The target is a PIN domain-containing protein from Hyphomicrobiales, and the binder is a nanobody.

Target sequence: MRLLLDTHVAIWTLTAPSRVAPHVFESIGDADNTVLVSAVAVWEIAIKHRLGRPDGPPFSGNEAIGHFQTAGFSLLDVTAGHAAMVERLPPIHADPFDRLMLAQAIMENLQLVTYDRHLARYDVALLTWS

Starting nanobody sequence: QVQLVESGGGLVQAGGSLRLSCAVSGRIFSRLWMGWFRQAPGKEREFVATIRWGGDDTLYADSVKGRFTISRDTAKNMVFLQMNSLKIEDTALYYCAVARTFLPSLLTRPEYYAYWGQGTQVTVSS

In silico complex, binder last:
């Protein structure tokens, strides 16, 4: 399978694995699966880490790149095609990070791994446990 | 699920060697790590060594570097700890476990491991 981790799942897999259900964590750990983290997730980490909130990411965007690569995850670049696809998404919610990752998952035929069951309202393949 | 059984412990003289084995019942995924920890009476569990199941990446506690070697055999579903130049302070109950993290800086922390075995006793005498 080809899995795209949303930002929260990518962070939790590294720092708070108890928040990820065992069957999801095992899928991420299986090298038969390609595990992708979007540049959008790195961008979100960088913004939130600089804000310094107590519940924010515990590492910088640059540190996140290193951690994801060491974990054996691949980084997914954002293309102009990905950005343009956002316009075709139904106007269900406003979070621009989520909408761009949804566009990537649809265009690249990826299974989006998320805790947010509300993303099921989009026509996208999901792996969730919420 | 995963079950772990340690073996190979025993009584050995200081300077001697032992090889510990950890038999894995169940599936360990390639990106996950397997670790050895030890616990002396009245002390907390202490990190010894860890190895990535799908590769040869390893990490050792400073106290065992150069004396202990962790290895694994994915075909036999086993993890090993070769312990050489044993010291009295190596006396402990030795456990194997599966890491529940991909972040290297957390691999030395026992709270990020699961499926602990029951342990095998290593006693080093003078």
């Amino acid at each position: 399978m080809r899995l795209l981790l949303d930002t929260h799942v990518a962070i939790w897999t590294l720092t708070a694995p108890s928040r990820v259900a065992p069957h999801v964590f095992e899928s991420i750990g299986d090298a038969d699966n390609t595990v992708l983290v979007s540049a959008v997730a790195v961008w979100e980490i960088a913004i939130k880490h600089r804000l310094g909130r107590p519940d924010g990411p515990p590492f910088s965007g640059n540190e996140a790149i290193g951690h994801f690569q060491t974990a054996g995850f691949s980084l997914l670049d954002v293309t102009a095609g990905h950005a343009a696809m956002v316009e075709r998404l139904p106007p269900i919610h406003a979070d621009p990070f989520d909408r761009l990752m949804l566009a990537q998952a649809i265009m690249e035929n990826l299974q989006l791994v998320t805790y947010d069951r509300h993303l099921a309202r989009y026509d996208v393949a999901l792996l969730t446990w919420s | 699920q995963v079950q772990l059984v340690e073996s190979g412990g025993g009584l050995v003289q200081a300077g001697g060697s032992l090889r510990l084995s950890c038999a894995v019942s169940g599936r360990i995924f390639s990106r996950l790590w397997m670790g050895w920890f030890r616990q002396a009476p009245g002390k907390e569990r202490e990190f010894v060594a860890t190895i990535r199941w799908g590769g040869d990446d390893t990490l050792y506690a400073d106290s065992v570097k150069g004396r202990f070697t962790i290895s694994r055999d994915t075909a036999k579903n086993m993890v090993f700890l070769q312990m050489n130049s044993l010291k009295i302070e190596d006396t402990a109950l030795y456990y194997c476990a599966v890491a529940r993290t991909f972040l290297p800086s957390l691999l030395t922390r026992p709270e990020y491991y699961a499926y602990w075995g029951q342990g095998t006793q290593v006693t080093v005498s003078s």

Every structure and every effect on binding described here was computed by a structure prediction model; none was measured in a laboratory.

The first trial made the change Asp57Leu in CDR2, the second of the nanobody's three binding loops, and the result ranked about level with the starting design, which therefore stayed in place. (Residue numbers simply count along each chain and do not follow an antibody numbering scheme.) Binder Asp57 had no steady contact with the target, and neither did the leucine that replaced it. Swapping a charged side chain for a greasy one probably mattered little because nothing on the target was there to meet either. The one new contact arose elsewhere: the side chain of binder Arg100, in CDR3, formed a hydrogen bond to the backbone of target Val20, with no clear benefit.

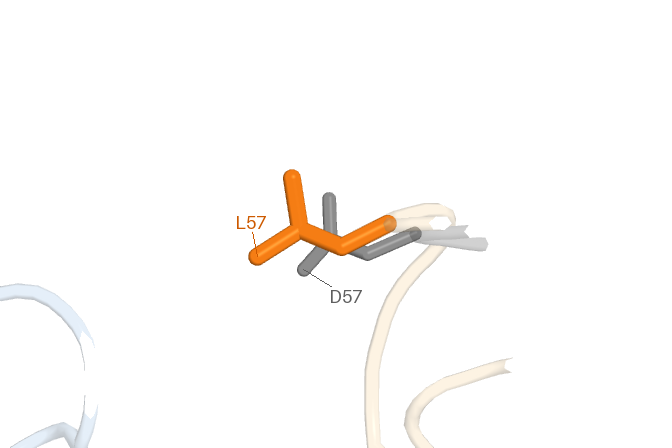
Asp57Leu, with the old side chain in gray and the new one in orange; target residues are shown in blue in these close-ups, but here none is close enough to be drawn. In every panel, a dashed line is a polar contact in that particular model; the text follows the consensus of the predictions, so the two can differ.

The second trial turned to CDR1 with the change Arg31Lys, and this version was inferior by the score, so the starting design remained the best design so far. Arg31 had been busy. Its side chain formed hydrogen bonds to the backbone of target Ile28, Asp30, Asn33 and Gly72 and lay against Gly29 and Val35, while its own backbone bonded to that of Gly29. With lysine, the model no longer settled on a reliable position for the residue. Both side chains are positively charged, so charge alone does not seem to be enough; arginine has more hydrogen-bonding groups, which likely suits a place lined with exposed backbone.

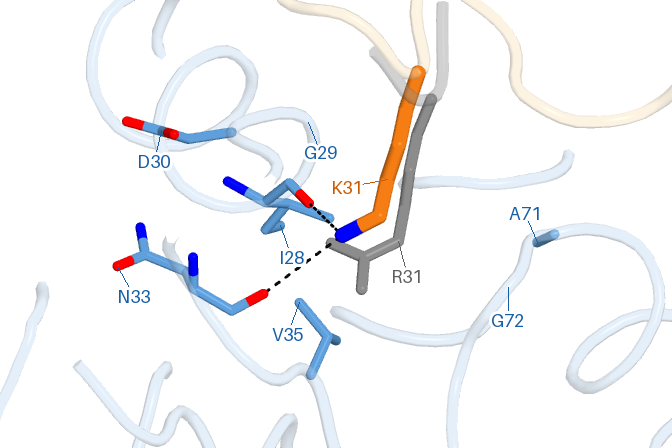
Arg31Lys, drawn with target residues Ile28, Gly29, Asp30, Asn33, Val35, Ala71 and Gly72.

In the third trial the change was Tyr112Phe, near the end of CDR3, and it made almost no difference to the ranking; the starting design was kept. Tyr112 had rested its ring on target Pro17 and used its side chain to hydrogen bond to the backbone of Thr15. Phenylalanine, which is tyrosine without the hydroxyl group, kept the contact with Pro17 but could not make that bond. Arg100 of the binder also lost its contact with Pro17. The near-tie suggests that the aromatic ring counted for more here than the hydroxyl.

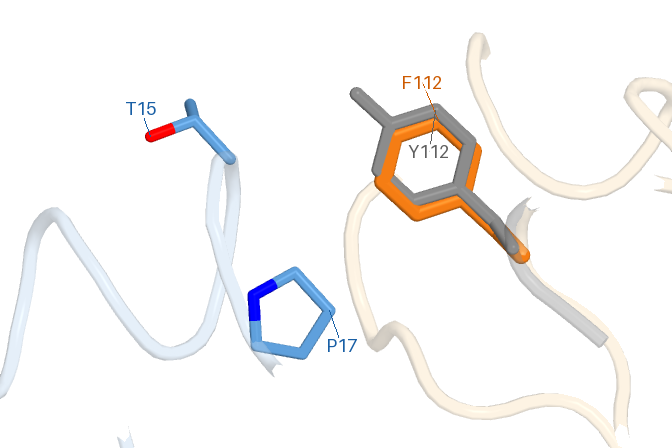
Tyr112Phe, drawn with target residues Thr15 and Pro17.

The fourth trial made the change Leu32Met in CDR1. It ranked far higher than the starting design and became the best design so far, so Met32 was carried forward. The listed contacts account for only part of this. Leu32 had sat against target Phe25, and Met32 did the same. Elsewhere, binder Leu106 in CDR3 gained a contact with target Thr15. Methionine is longer and more flexible than leucine, and may simply fit better against the aromatic ring of Phe25, but so large a gain from so small a difference in contacts is not really explained.

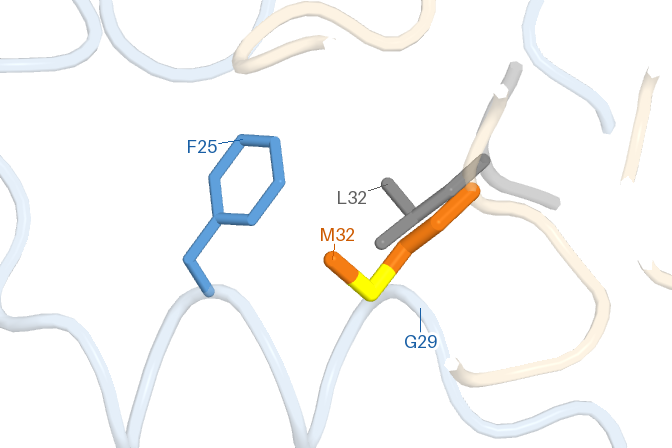
Leu32Met, drawn with target residues Phe25 and Gly29.

Working from the Met32 design, the fifth trial made the change Leu103Phe in CDR3, and the prediction was a large loss of binding. The change was dropped. Leu103 had packed against target Leu14 and His67, and Phe103 still touched both, so the damage showed up around it instead. Thr101 lost its side-chain hydrogen bond to the backbone of Leu14, Tyr112 lost its bond to the backbone of Thr15, and Leu106 lost its contact with Thr15. A likely reading is that the bulkier aromatic ring could be accommodated only by shifting the rest of the loop.

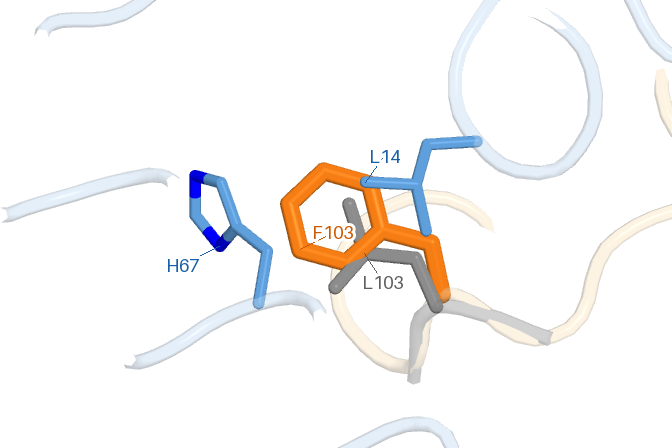
Leu103Phe, drawn with target residues Leu14 and His67.

The sixth trial took the same position the other way, with the change Leu103Gly, and it too ranked far lower than the best design so far, which was kept. Glycine has no side chain, and all that remained at position 103 was a faint contact with target Thr13 and Leu14; the packing on His67 was gone. Neighboring CDR3 residues suffered as well: Arg100 came away from Pro17, Thr101 lost its hydrogen bond to the backbone of Leu14, and Phe102 lost its contact with Ala71. The loss of greasy bulk probably left this part of the loop without an anchor.

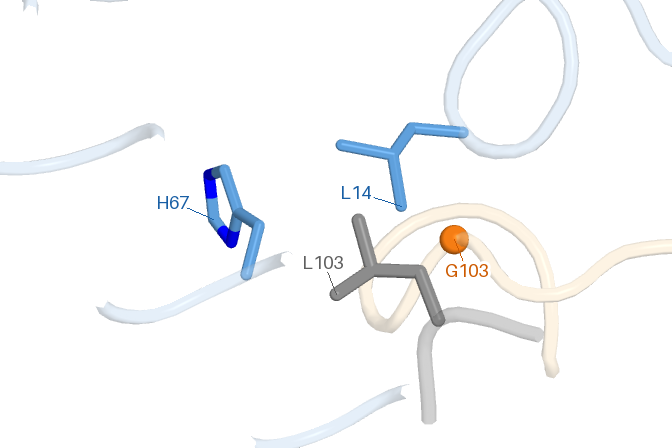
Leu103Gly, drawn with target residues Leu14 and His67.

Next door, the seventh trial made the change Phe102Tyr in CDR3. This version was superior by the score, by a plain margin, and Tyr102 joined Met32 in the best design so far. Phe102 had already been deeply involved, packing against target Thr13, Phe25, Ile28, Gly29, Ala71 and Phe73 while its backbone bonded to that of Thr13. Tyrosine kept all of this. Its side chain also formed hydrogen bonds to the backbone of Phe25 and Gly29, which phenylalanine cannot do. The added polar group, set on an unchanged ring, is the natural explanation for the gain.

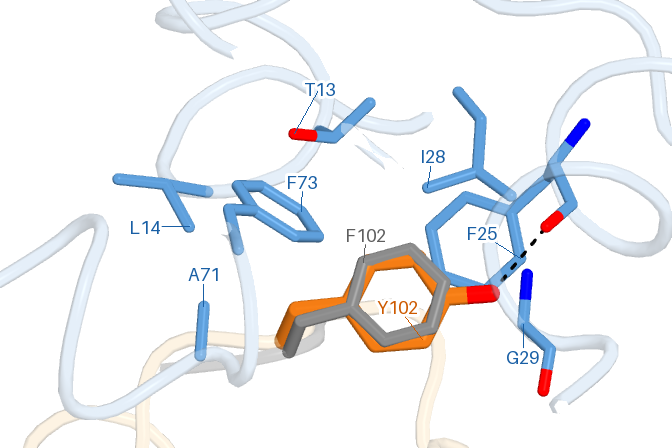
Phe102Tyr, drawn with target residues Thr13, Leu14, Phe25, Ile28, Gly29, Ala71 and Phe73.

The eighth trial returned to CDR1 with the change Phe29Leu, which was predicted to weaken binding severely and was not kept. Phe29 had lain across target Glu26, Gly29 and Asp30. Once it was leucine, the model could not place the residue with any confidence, and those contacts could no longer be relied on. Leucine is greasy too, but smaller and not aromatic, so the broad, flat ring of phenylalanine may be what covers this stretch of the target.

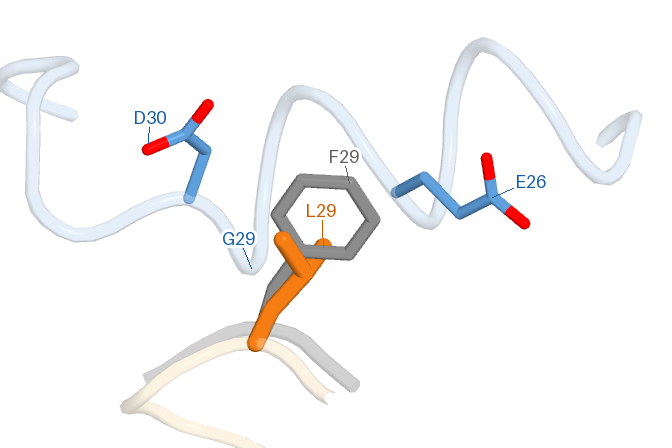
Phe29Leu, drawn with target residues Glu26, Gly29 and Asp30.

The ninth trial made the change Pro104Ile in CDR3, and it ranked higher than the best design so far. Ile104 was therefore carried forward with Met32 and Tyr102. At the position itself little seemed to happen: proline had rested on target Thr70, and isoleucine did likewise. Around it there was a trade. Arg31 gained contacts with Gly72 and Phe73, while Leu106 and Tyr112 both lost contact with Thr15. Isoleucine frees the backbone from proline's rigid ring, which may have let the loop settle differently, though the contacts do not establish this.

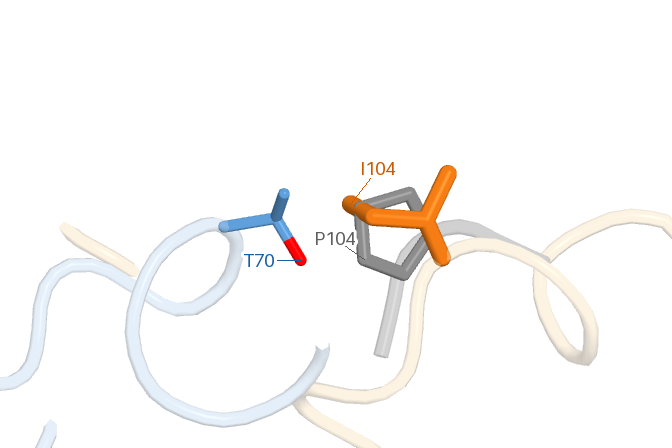
Pro104Ile, drawn with target residue Thr70.

With those three changes in place, the tenth trial made the change Tyr112Asn, and the score fell a long way. The best design so far was unchanged. By this stage Tyr112 touched the target only through its packing on Pro17. Asparagine, small and polar, made no steady contact at all. Proline offers a greasy surface that an aromatic ring can cover and a short polar side chain cannot, which agrees with the earlier near-tie when phenylalanine stood here.

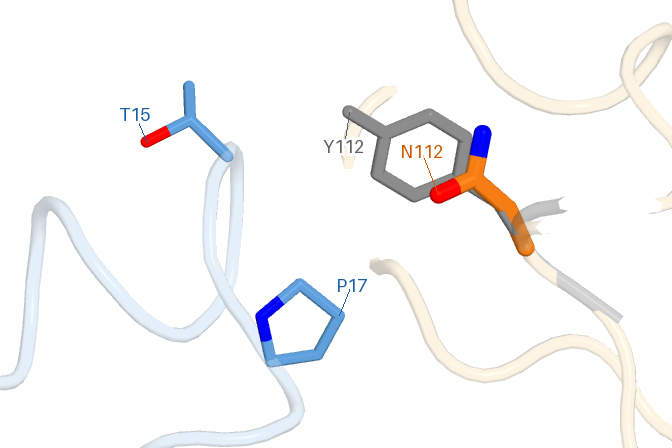
Tyr112Asn, drawn with target residues Thr15 and Pro17.

The eleventh trial made the change Arg31Val in CDR1, and the result was far inferior by the score, so arginine stayed. Arg31 was still bonded through its side chain to the backbone of target Ile28, Asp30, Asn33 and Gly72, and through its backbone to Gly29, and it now packed against Gly29, Val35, Gly72 and Phe73. Valine was left without a dependable position in the model. Its short, uncharged side chain can form no hydrogen bonds, so it could not replace the arginine's network. Lysine had also ranked lower here, though by a smaller margin and against an earlier design.

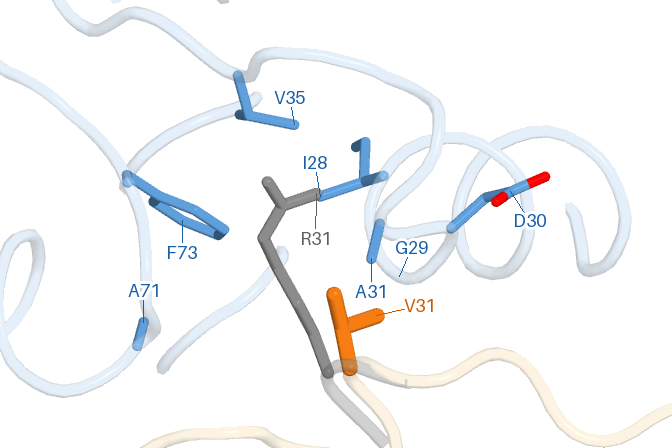
Arg31Val, with the variant laid onto the earlier design's pose and target residues Ile28, Gly29, Asp30, Ala31, Val35, Ala71 and Phe73 drawn.

The twelfth trial made the change Tyr102Phe, restoring the original residue at this CDR3 position within the improved design. It ranked lower, and Tyr102 was kept. The phenylalanine still packed against Thr13, Phe25, Ile28, Gly29 and Phe73, even adding Ala71, and its backbone kept the bond with Thr13. What disappeared were the side-chain hydrogen bonds to the backbone of Phe25 and Gly29. The hydroxyl group thus appears to have been worth having in both backgrounds.

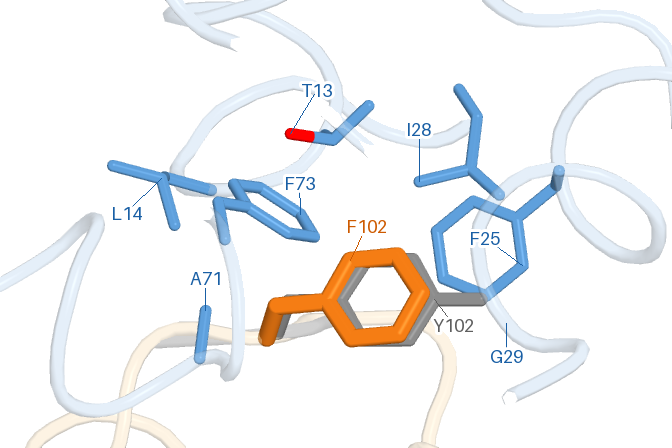
Tyr102Phe, drawn with target residues Thr13, Leu14, Phe25, Ile28, Gly29, Ala71 and Phe73.

In the thirteenth trial, the change Tyr112Gln was predicted to weaken binding by a large margin, leaving the best design so far as it was. Glutamine is longer than asparagine, yet it only grazed target Pro17, where tyrosine had packed firmly. Nearby, Tyr102 lost its backbone bond with Thr13. Extra length evidently did not make up for the missing ring, probably because a flexible polar chain is a poor cover for proline.

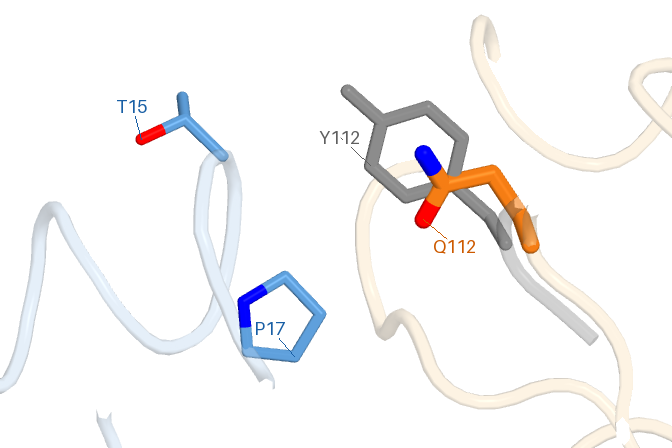
Tyr112Gln, drawn with target residues Thr15 and Pro17.

The fourteenth trial made the change Tyr102Trp, and it ranked far below the best design so far, so tyrosine remained. Tryptophan did not lack contacts: it packed against Thr13, Phe25, Ile28, Gly29, Ala71 and Phe73. It did, however, lose the side-chain bonds to the backbone of Phe25 and Gly29, and the backbone bond with Thr13. Arg31 lost its packing on Gly72, while Arg27 in CDR1 gained a salt bridge with Asp30. Tryptophan's larger ring system was probably too big to sit here without disturbing those bonds.

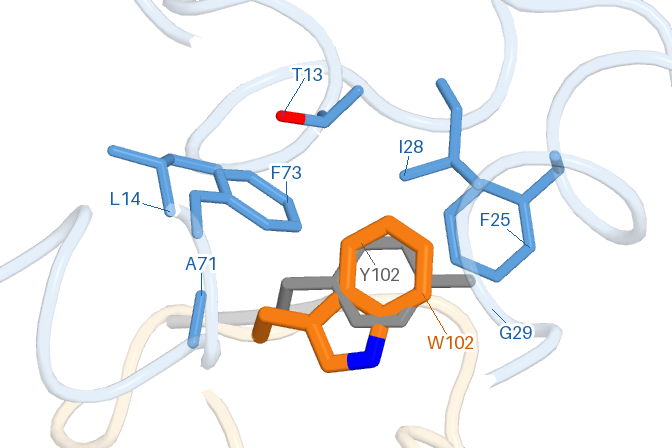
Tyr102Trp, drawn with target residues Thr13, Leu14, Phe25, Ile28, Gly29, Ala71 and Phe73.

The fifteenth trial kept to the same position with the change Tyr102Met, and again the predicted loss was large; the change was not adopted. Methionine still packed against Thr13, Phe25, Ile28 and Phe73, but its contact with Gly29 was gone, as were the side-chain hydrogen bonds and the backbone bond with Thr13. The salt bridge between Arg27 and target Asp30 appeared once more without rescuing the score. A flexible greasy chain seems a weak substitute for a ring that carries a hydroxyl.

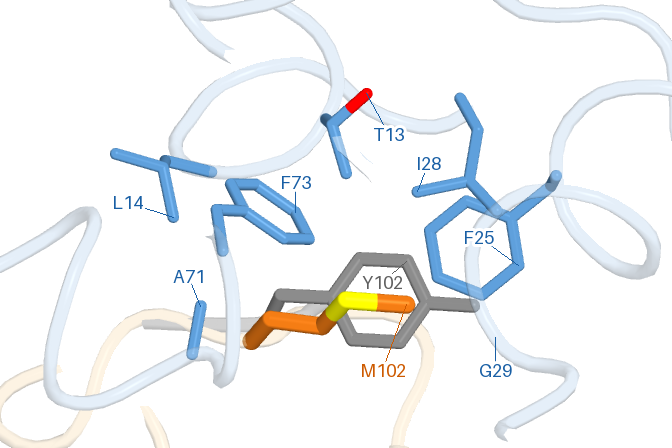
Tyr102Met, drawn with target residues Thr13, Leu14, Phe25, Ile28, Gly29, Ala71 and Phe73.

The sixteenth trial made the change Tyr102Ala, which was far inferior by the score and was set aside. The model found no trustworthy position for the alanine, so none of tyrosine's packing or hydrogen bonds could be counted on. Alanine's single methyl group is too small to fill the space of an aromatic ring, and that alone may explain the fall.

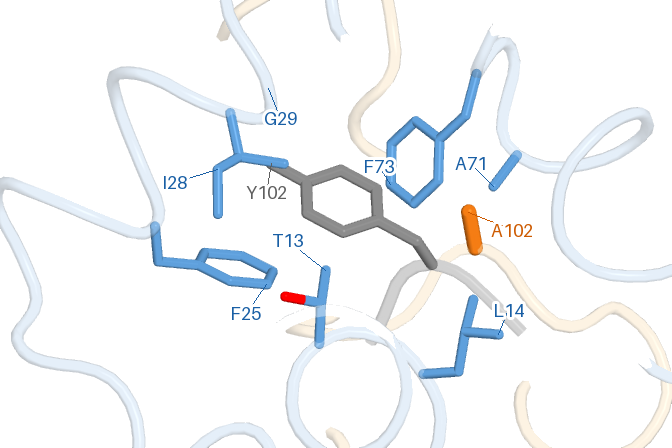
Tyr102Ala, drawn with target residues Thr13, Leu14, Phe25, Ile28, Gly29, Ala71 and Phe73.

The seventeenth trial went back to the neighboring residue with the change Leu103Ile, and this ranked far lower as well, so leucine stayed. Leu103 had still been packing against target Leu14 and His67, whereas the isoleucine had no confident placement. The two side chains have the same atoms and are equally greasy, differing only in where they branch. Shape therefore seems to matter at this position, not just hydrophobic character.

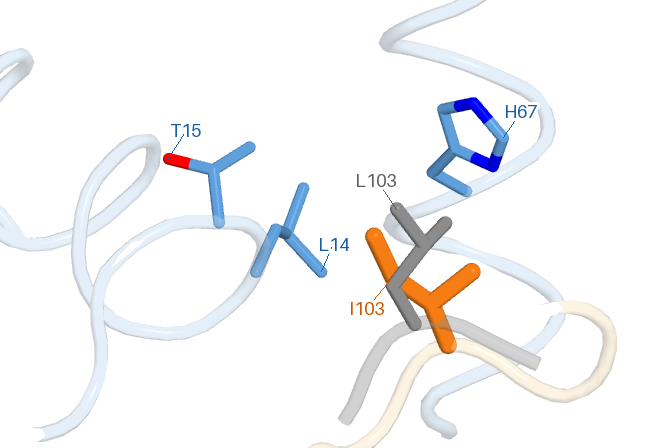
Leu103Ile, drawn with target residues Leu14, Thr15 and His67.

The eighteenth trial made the change Tyr102Gln, and a large drop in predicted binding followed; the best design so far stood. Glutamine can form hydrogen bonds, but the model gave it no reliable position, and neither the packing nor the bonds of tyrosine could be assumed to survive. Polarity without an aromatic ring was apparently not enough among the greasy residues here.

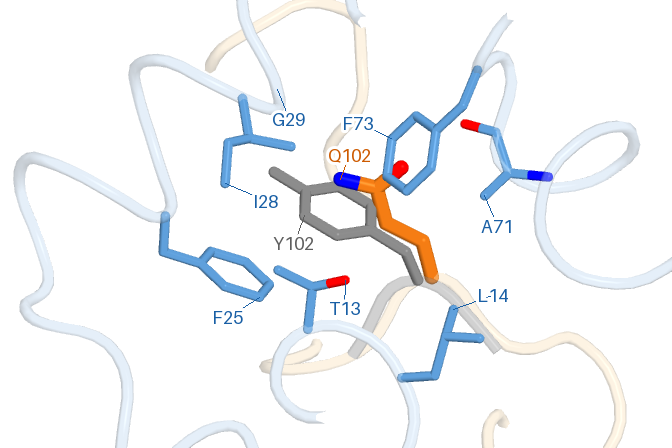
Tyr102Gln, with the variant laid onto the earlier design's pose and target residues Thr13, Leu14, Phe25, Ile28, Gly29, Ala71 and Phe73 drawn.

The best design overall was therefore the one reached in the ninth trial, carrying Leu32Met, Phe102Tyr and Pro104Ile. It ranked far higher than the starting nanobody, and its modelled interface was a confident one.

Final nanobody sequence: QVQLVESGGGLVQAGGSLRLSCAVSGRIFSRMWMGWFRQAPGKEREFVATIRWGGDDTLYADSVKGRFTISRDTAKNMVFLQMNSLKIEDTALYYCAVARTYLISLLTRPEYYAYWGQGTQVTVSS

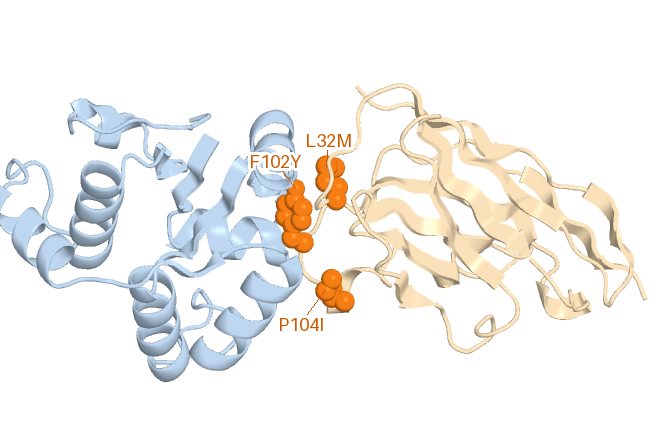
The whole final complex, with the target in pale blue, the binder in pale orange, and the side chains that differ from the starting design as orange spheres.

Taken together, the predictions favor a nanobody that grips this target with CDR1 and CDR3. At position 102, the center of the CDR3 contact, they favor tyrosine: an aromatic ring to pack among Thr13, Phe25, Ile28, Gly29 and Phe73, plus a hydroxyl to reach the backbone of Phe25 and Gly29. Phenylalanine was the mildest loss there; tryptophan, methionine, alanine and glutamine all fell much further. Position 103 calls for leucine specifically, since a larger, a missing and a differently branched side chain all ranked far lower.

In CDR1, position 31 favors arginine, whose side chain can bond to several stretches of target backbone at once; lysine lost ground and valine lost more. Position 29 favors phenylalanine over leucine, the only alternative tried. Position 112 wants an aromatic ring against Pro17, with the hydroxyl seemingly optional, although phenylalanine was tried only in the starting design. Small or flexible polar side chains are best avoided there.

Methionine at 32 and isoleucine at 104 each helped when introduced alone, but their contacts do not fully show why, so they are better treated as useful findings than as rules. Position 57 made no steady contact, and its one change had little effect. Finally, a gained contact is not a gain in itself: the salt bridge from Arg27 to Asp30 came with two of the poorly ranked variants. For this target, the predictions favor keeping the central packing and backbone bonds intact over adding bulk or new contacts at the edge.